The target is a heme-binding protein from Pseudomonadota.

Target sequence: MMTLTLEQARRAVDCALELADTRYTQRPLSAAVCDAHGELLSFARMDNAKLLTIELTQRKARTSSRLGCTTQAFLQRLQKESLDISYFADPRFTALPGGVPILHNGKCLGAVAVGGLSAQEDHDAAMAVAECLLKEIAE

Starting nanobody, numbered sequentially along the chain: QVQLVESGGGLVQAGGSLRLSCAASGIKVSRYNMAWYRQDPGKQRALVARITIFDDTKYDDSVKGRFTISRDNAKNTVHLQMNSLKPEDTAVYYCNAYTGATKQLYWGQGTQVTVSS

Backbone model:
């Protein structure tokens, strides 16, 4: 059974930090990577990242991993189907965009998440980090 | 042990083209920001072109539209296609690999490009 390693998770967090430098003019962000159970493998926050993002970014990764979808898609689903997030029976879920699952050969290996930018930017950044990690897995 | 080996330099007449190659070992080019720098005699190295791990590119203004940086992850190489060469493009060109997150930095040994009138 293929699983994300700590080394892969740390490199994915580094990828997020590189992204802040190359695409977001060093605006402070937090990045999290979790395993297929939604449990944290690696986390970092940039200097001056908002403290709120520490918990929220981890929850984005957890939610995305356990549902197998982006938190942006989850938010859209909650709204479209008139669902309450509490129905999912996990008090550590969030529907804030910025969580992206790592899908490989039809299986969710875990998720990456970014927090601290706008909602759409967090989603876009997490997508780029996920792509970075998937390229590493394919190598 | 990380090694970057440049090739493809040489003597070319103005208006001509060259394709520089940088073969990497000990690292994956997909995991590094890759760049070409040039060095003129007596001067510090200057950025010519860069491609990030996200495939975003940046070019010095003097080469925009004439030079193209690219990365081949399968062959673990980086290229600089140099078109419409001018005598002022004459320099030693260096391949560079860099990540800001871990501050790892590697240089090749350089390849001479000489553009004659």
């Amino acid at each position: 059974m293929m699983t994300l390693t700590l080394e892969q998770a740390r490199r994915a967090v580094d990828c997020a930090l590189e992204l802040a430098d190359t695409r977001y003019t060093q605006r402070p962000l937090s990045a999290a990577v979790c395993d297929a159970h939604g449990e944290l493998l690696s986390f970092a926050r940039m200097d001056n990242a908002k403290l709120l993002t520490i918990e929220l970014t981890q929850r984005k990764a957890r939610t995305s991993s356990r549902l197998g979808c982006t938190t942006q898609a989850f938010l859209q689903r909650l709204q479209k189907e008139s669902l309450d997030i509490s129905y999912f029976a996990d008090p550590r879920f969030t529907a804030l965009p910025g969580g992206v699952p790592i899908l490989h050969n039809g299986k969710c290996l875990g998720a990456v998440a970014v927090g601290g930018l706008s909602a759409q930017e967090d989603h876009d950044a997490a997508m780029a980090v996920a792509e970075c990690l998937l390229k590493e897995i394919a190598e | 042990q990380v090694q970057l080996v440049e090739s493809g330099g040489g003597l070319v007449q103005a208006g001509g083209s060259l394709r520089l190659s940088c073969a990497a070992s000990g690292i994956k080019v997909s995991r590094y920001n890759m760049a070409w720098y040039r060095q003129d005699p007596g001067k510090q190295r200057a950025l010519v072109a860069r491609i990030t791990i996200f495939d975003d590119t940046k070019y010095d203004d003097s080469v925009k539209g004439r030079f193209t940086i690219s990365r081949d992850n399968a062959k673990n190489t980086v290229h600089l296609q140099m078109n419409s060469l001018k005598p002022e493009d004459t320099a030693v060109y260096y391949c560079n690999a860099y990540t800001g997150a871990t501050k790892q930095l590697y240089w090749g040994q350089g390849t001479q490009v000489t553009v004659s009138s």

All structures and binding outcomes here come from computation, and none has been measured.

## Design 1: Asn33 and Phe54

The nanobody's Asn33 hydrogen-bonds to target Glu18, and its Phe54 rests against target Cys15, Glu18, Leu19, Arg23 and Ala128. What do Asn33Ala and Phe54His do?

Prediction: Binding is much weaker, with no reliable pose. Alanine cannot make that hydrogen bond, and histidine may be too polar for Phe54's partly hydrophobic site.

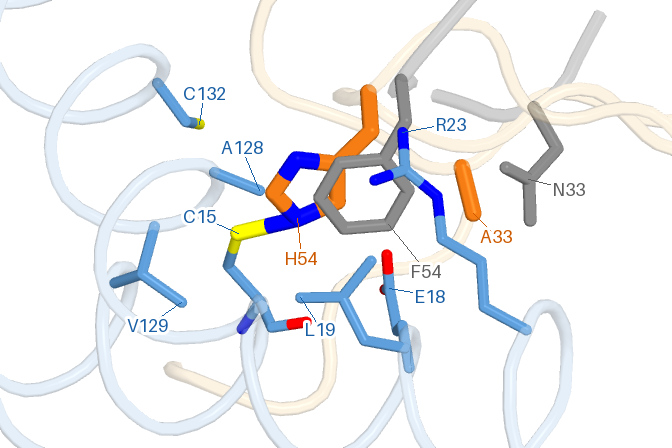
Phe54His and Asn33Ala near target Glu18 and Leu19, with old side chains gray, new ones orange and target residues blue. Throughout, dashed lines are the polar contacts of just the one model drawn; only those that persist from model to model count as bonds in the text.

## Design 2: Arg31, Asp56 and Gly100

Arg31 touches target Glu136 and pairs with Glu139, Asp56 pairs with target Arg23, and Gly100's backbone hydrogen-bonds to target Glu18. How do Arg31Tyr, Asp56Glu and Gly100Leu fare?

Prediction: Affinity falls sharply and the pose is uncertain. Losing Arg31's charge is one possible cause.

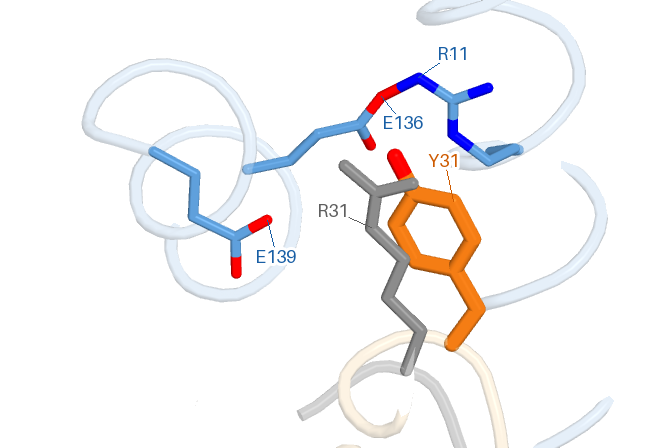
Arg31Tyr beside target Arg11, Glu136 and Glu139.

## Design 3: Asp56 and Ala101

Asp56 forms its salt bridge with target Arg23, while Ala101 touches target Asp14 and bonds to Glu18 through its backbone. What about Asp56Trp with Ala101Asn?

Prediction: Binding is far weaker, without a dependable pose. Tryptophan removes the charge that complements Arg23, which may contribute.

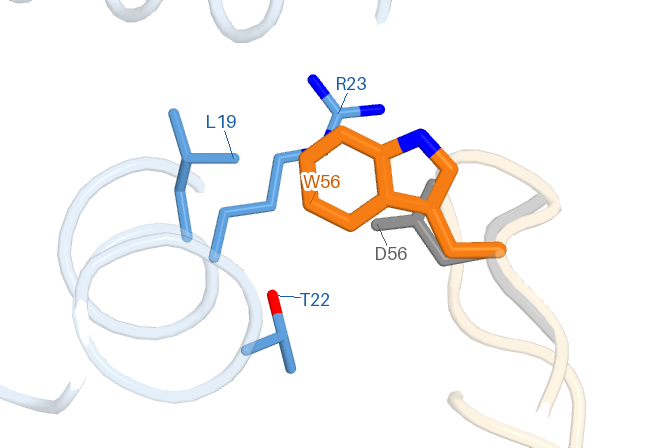
Asp56Trp near target Arg23, overlaid on the earlier pose.

## Design 4: Asn33 and Thr52

Asn33 bonds to target Glu18, and Thr52 sits against target Thr22. What follows from Asn33Tyr and Thr52Lys?

Prediction: Affinity is much lower, and no clear pose emerges. The larger side chains may crowd the interface.

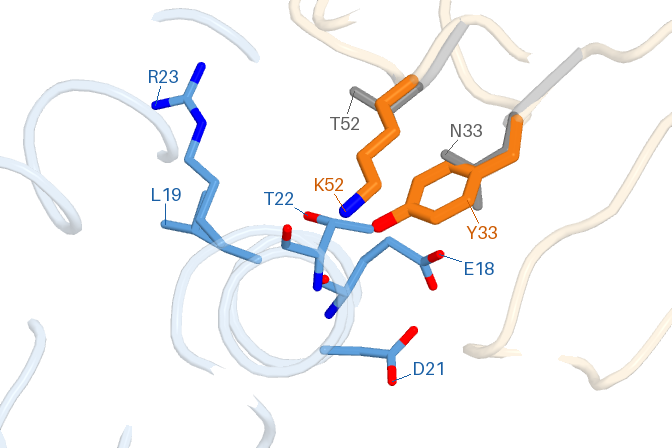
Asn33Tyr and Thr52Lys near target Glu18 and Thr22, overlaid on the earlier pose.

## Design 5: Phe54 and Ala101

Phe54 covers the patch around target Leu19, and Ala101 meets target Asp14 and Glu18. How do Phe54Leu and Ala101Tyr compare?

Prediction: Affinity is about unchanged, so the starting nanobody remains the current lead. Leu54 contacts target Cys15, Leu19, Ala128 and Cys132, while Tyr101 reaches target Asp14 and Leu17. These contacts may offset losses elsewhere, including Asn33's hydrogen bond.

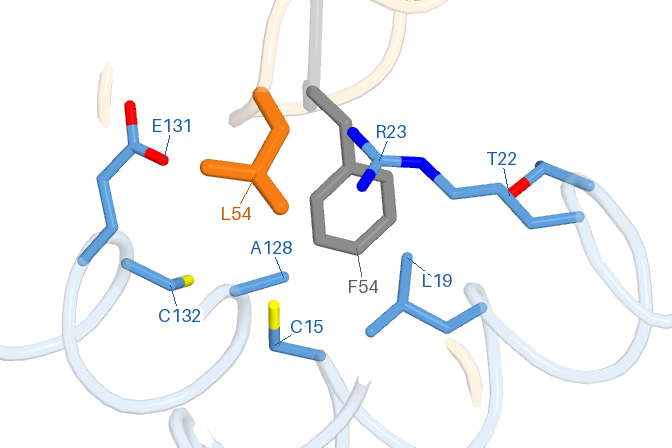
Phe54Leu among target Cys15, Leu19, Ala128 and Cys132.

## Design 6: Thr99 and Gly100

In CDR3, Thr99 grazes target Glu18 and Gly100 offers it a backbone hydrogen bond. What do Thr99Met and Gly100Phe bring?

Prediction: Binding is stronger, making this the current lead. Met99 has no lasting target contact, but Phe100 lies against target Glu18 and Asp21. The ring probably helps by covering surface that glycine cannot.

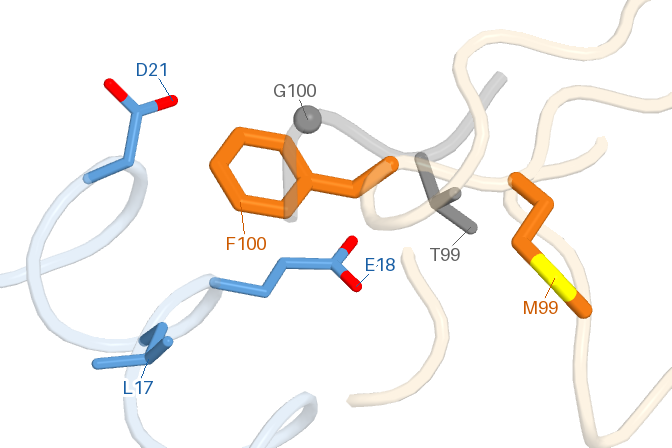
Gly100Phe and Thr99Met near target Leu17, Glu18 and Asp21.

## Design 7: Ser30 and Phe54

Ser30 hydrogen-bonds to target Glu139, and Phe54 now touches target Cys15, Glu18 and Leu19. What happens with Ser30Ala and Phe54Trp?

Prediction: Affinity is lower. Trp54 adds contacts with target Arg23 and Ala128, but Ala30 loses its partner and Asp55's salt bridge to target Lys135 disappears. The polar losses may outweigh the extra packing.

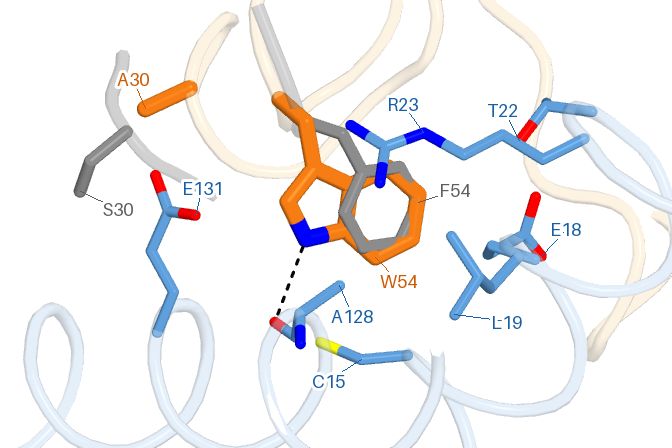
Phe54Trp and Ser30Ala, with target Leu19, Arg23 and Ala128.

## Design 8: Arg31, Phe54 and Asp56

Arg31 pairs with target Glu136 and Glu139, Phe54 sits by target Leu19, and Asp56 pairs with target Arg23. How do Arg31His, Phe54Ile and Asp56Tyr perform?

Prediction: Binding weakens greatly, leaving no trustworthy pose. Removing both charged side chains is a plausible cause.

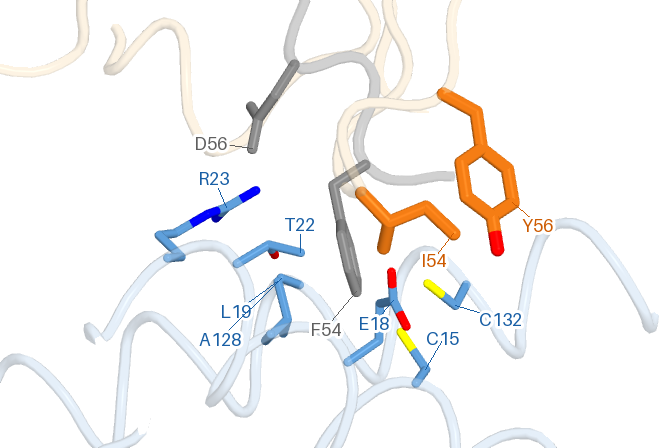
Phe54Ile and Asp56Tyr near target Leu19 and Arg23.

## Design 9: Lys28 and Phe54

Lys28 touches target Glu139, and Phe54 meets target Cys15, Glu18 and Leu19. What is the effect of Lys28Asn and Phe54His?

Prediction: Binding is weaker. Asn28 and Ser30 both lose Glu139, while His54 touches only target Leu19 and Ala128. Loosening at either site could be responsible.

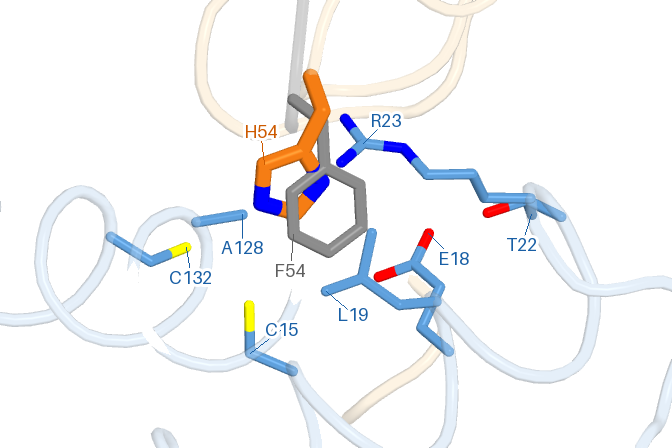
Phe54His near target Leu19 and Ala128.

## Design 10: Arg31 and Asn33

Arg31 bridges to target Glu136 and Glu139, and Asn33 bonds to target Glu18. What if both become aromatic, through Arg31Tyr and Asn33Phe?

Prediction: Affinity drops steeply, with no settled pose. The rings probably compensate poorly for the lost polar interactions.

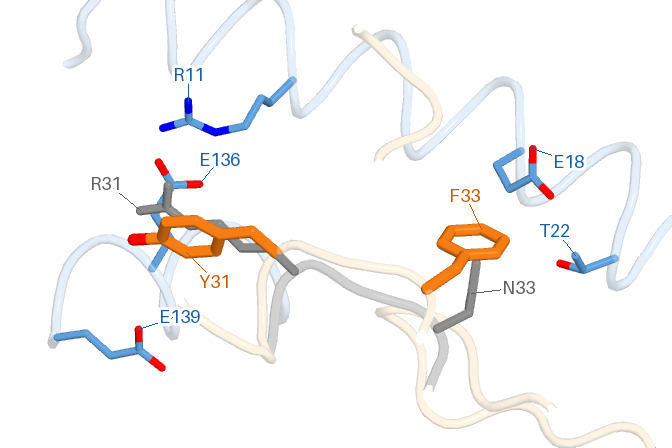
Arg31Tyr and Asn33Phe near target Glu18, Glu136 and Glu139.

## Design 11: Lys28 and Arg31

Lys28 touches target Glu139, while Arg31 pairs with it and Glu136 but lies near the target's positively charged Arg11. How do Lys28Arg and Arg31Tyr work together?

Prediction: Binding is much weaker. Arg28 pairs with Glu139, and Tyr31 touches Arg11 and hydrogen-bonds to Glu136. These reasonable-looking contacts do not explain so large a drop.

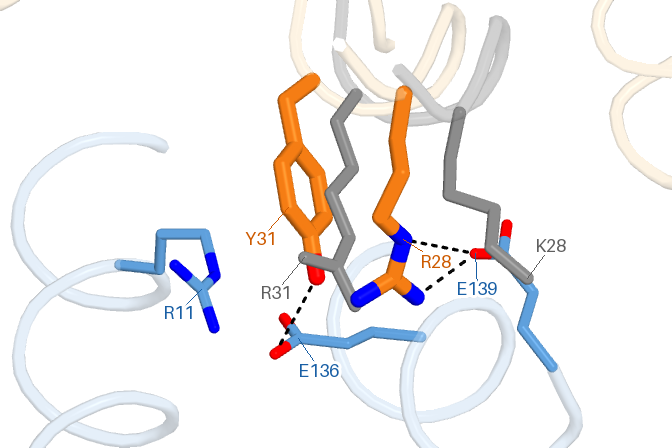
Arg31Tyr and Lys28Arg beside target Arg11, Glu136 and Glu139.

## Design 12: Arg31 and Phe100

Arg31 holds target Glu136 and Glu139, and Phe100 covers target Glu18 and Asp21. What comes of Arg31Tyr with Phe100Tyr?

Prediction: Affinity is far lower and the pose unresolved. Arg31Tyr is the likelier cause, since every design containing it fares poorly.

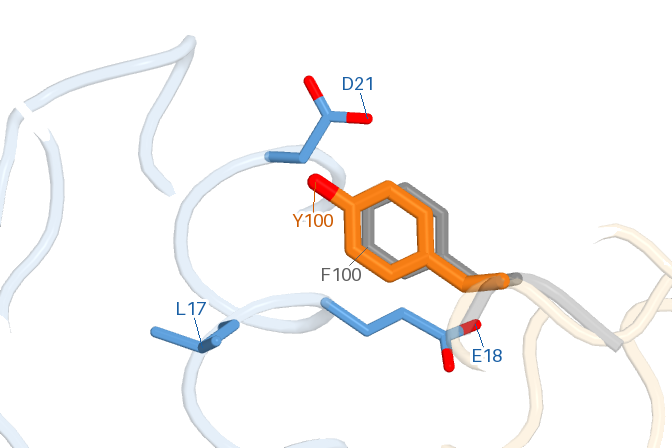
Phe100Tyr near target Leu17, Glu18 and Asp21.

## Design 13: Ile53 and Phe54

Ile53 touches target Glu18, and Phe54 touches target Cys15, Glu18 and Leu19. How do the smaller Ile53Thr and Phe54Val fare?

Prediction: Binding is essentially level, and the current lead stays. Thr53 hydrogen-bonds to Glu18, while Val54 contacts target Leu19 and Ala128. Position 54 apparently need not be aromatic in this combination.

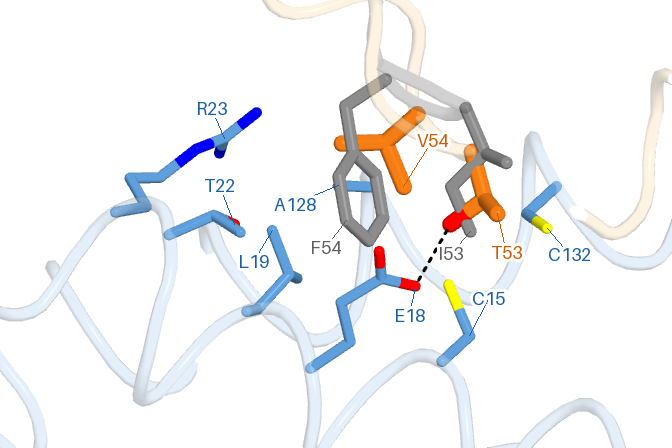
Phe54Val and Ile53Thr near target Glu18, Leu19 and Ala128.

## Design 14: Ser30 and Asp56

Ser30 bonds to target Glu139, and Asp56 pairs with target Arg23. What do Ser30Thr and Asp56Ala change?

Prediction: Binding is far weaker, with no convincing pose. Threonine keeps a hydroxyl, so the lost salt bridge is the stronger suspect.

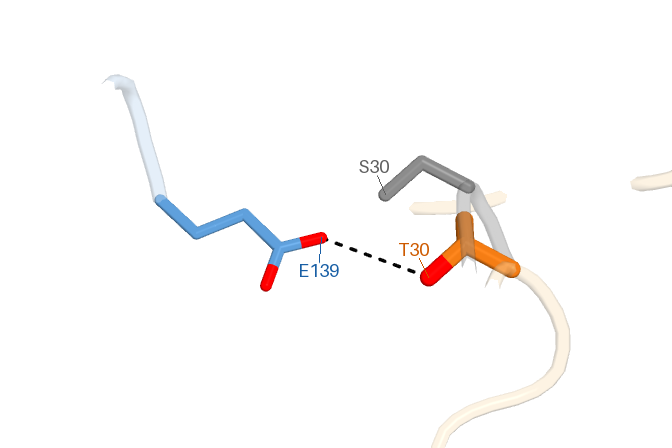
Ser30Thr beside target Glu139.

## Design 15: Val29, Met99 and Phe100

Val29 and Met99 make no lasting target contact, while Phe100 lies on target Glu18 and Asp21. What about Val29Ile, Met99Thr and Phe100Tyr?

Prediction: Affinity is higher, and this becomes the current lead. Ile29 stays off the target, and the restored Thr99 brushes Glu18. Tyr100 touches target Asp21 and Gln26 and bonds to Glu18 through its backbone, while Lys28 gains a salt bridge to target Glu139. The loops may sit better, though no single replacement can be credited.

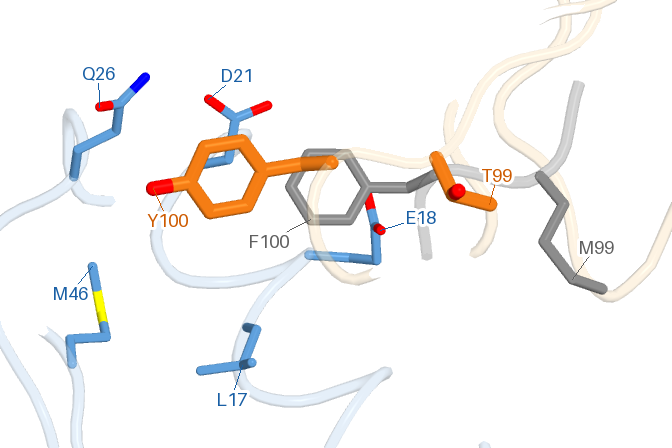
Phe100Tyr and Met99Thr near target Glu18, Asp21 and Gln26.

## Design 16: Tyr100 and Thr102

Tyr100 meets target Glu18, Asp21 and Gln26, while Thr102 only skims target Asp14 and Glu18. What results from Tyr100Phe and Thr102Arg?

Prediction: Binding strengthens, giving a new current lead. Phe100 keeps those contacts and adds the target's hydrophobic Leu17 and Met46. Arg102 forms a salt bridge with Asp14, despite lying near target Arg10. Both changes plausibly contribute.

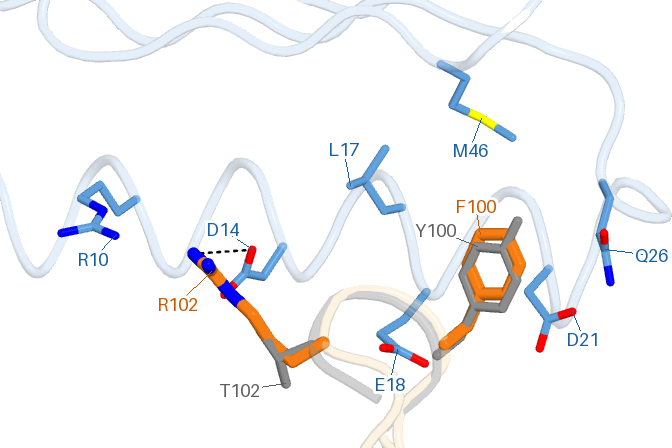
Tyr100Phe and Thr102Arg near target Asp14, Leu17 and Met46.

## Design 17: Arg31 and Asn33

Arg31 touches target Arg11 and pairs with Glu136, and Asn33 bonds to target Glu18. How do Arg31Gln and Asn33Ser compare?

Prediction: Affinity is much lower. Gln31 touches Glu136 without a salt bridge. Ser33 keeps its hydrogen bond, but the nanobody shifts and Ile53, Phe54 and Phe100 lose interactions with Glu18. Charge at 31 and reach at 33 may help set the pose.

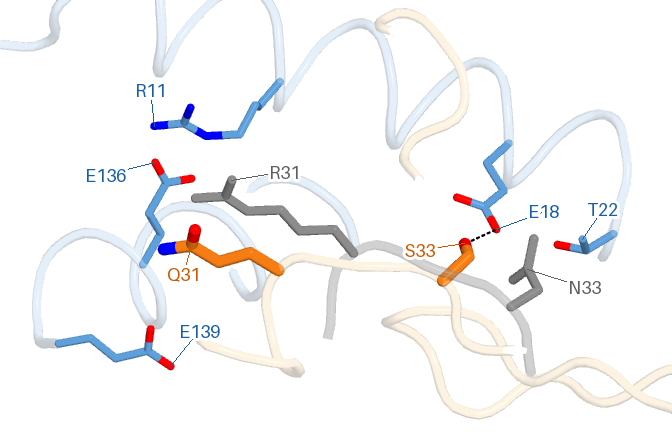
Arg31Gln and Asn33Ser near target Glu18 and Glu136.

## Design 18: Thr99 and Arg102

Thr99 brushes target Glu18, and Arg102 pairs with target Asp14. What do Thr99Ser and Arg102Leu do?

Prediction: Binding is much weaker. The pose moves, Ser99 loses contact, and Leu102 only grazes target Arg11. Leucine cannot pair with Asp14, which probably contributes.

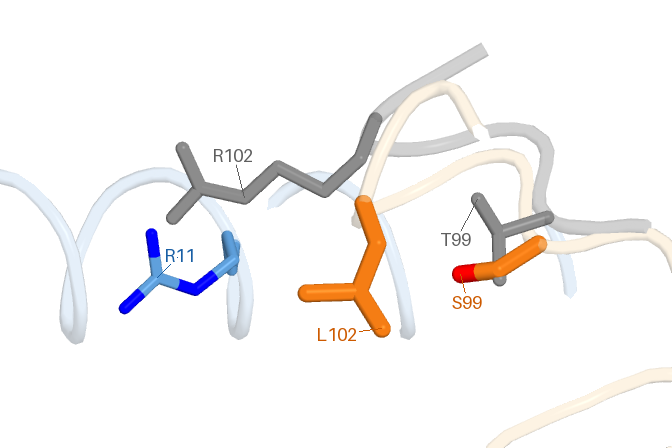
Arg102Leu and Thr99Ser with target Arg11, the earlier nanobody overlaid on the new pose.

## What this target wants

Design 16 is the overall best, with a confidently modelled interface and much higher predicted affinity than the start. It carries Val29Ile, Gly100Phe and Thr102Arg.

Final sequence: QVQLVESGGGLVQAGGSLRLSCAASGIKISRYNMAWYRQDPGKQRALVARITIFDDTKYDDSVKGRFTISRDNAKNTVHLQMNSLKPEDTAVYYCNAYTFARKQLYWGQGTQVTVSS

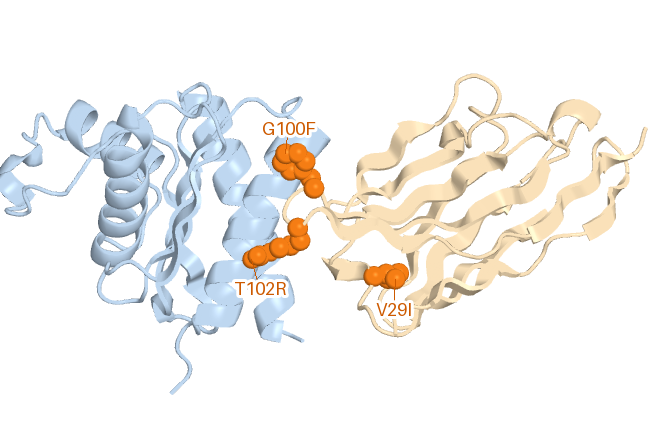
The final complex, with the target pale blue, the nanobody pale orange and changed side chains as orange spheres.

The predictions favor a nanobody gathered around target Glu18, with Asn33 and the backbones of positions 100 and 101 supplying hydrogen bonds. They favor an aromatic ring at 100, with phenylalanine reaching target Leu17 and Met46. Thr52 and Ile53 add close packing, and position 54 suits a hydrophobic side chain against target Leu19: phenylalanine, or leucine or valine in the combinations tried.

Complementary charges complete the interface: Arg31 with target Glu136, Asp56 with target Arg23, and Arg102 with target Asp14.

The predictions discourage histidine or tryptophan at 54, and every design replacing Arg31, Asn33 or Asp56 has much weaker predicted binding. Because replacements always come in groups, these preferences remain inferences from recurring patterns.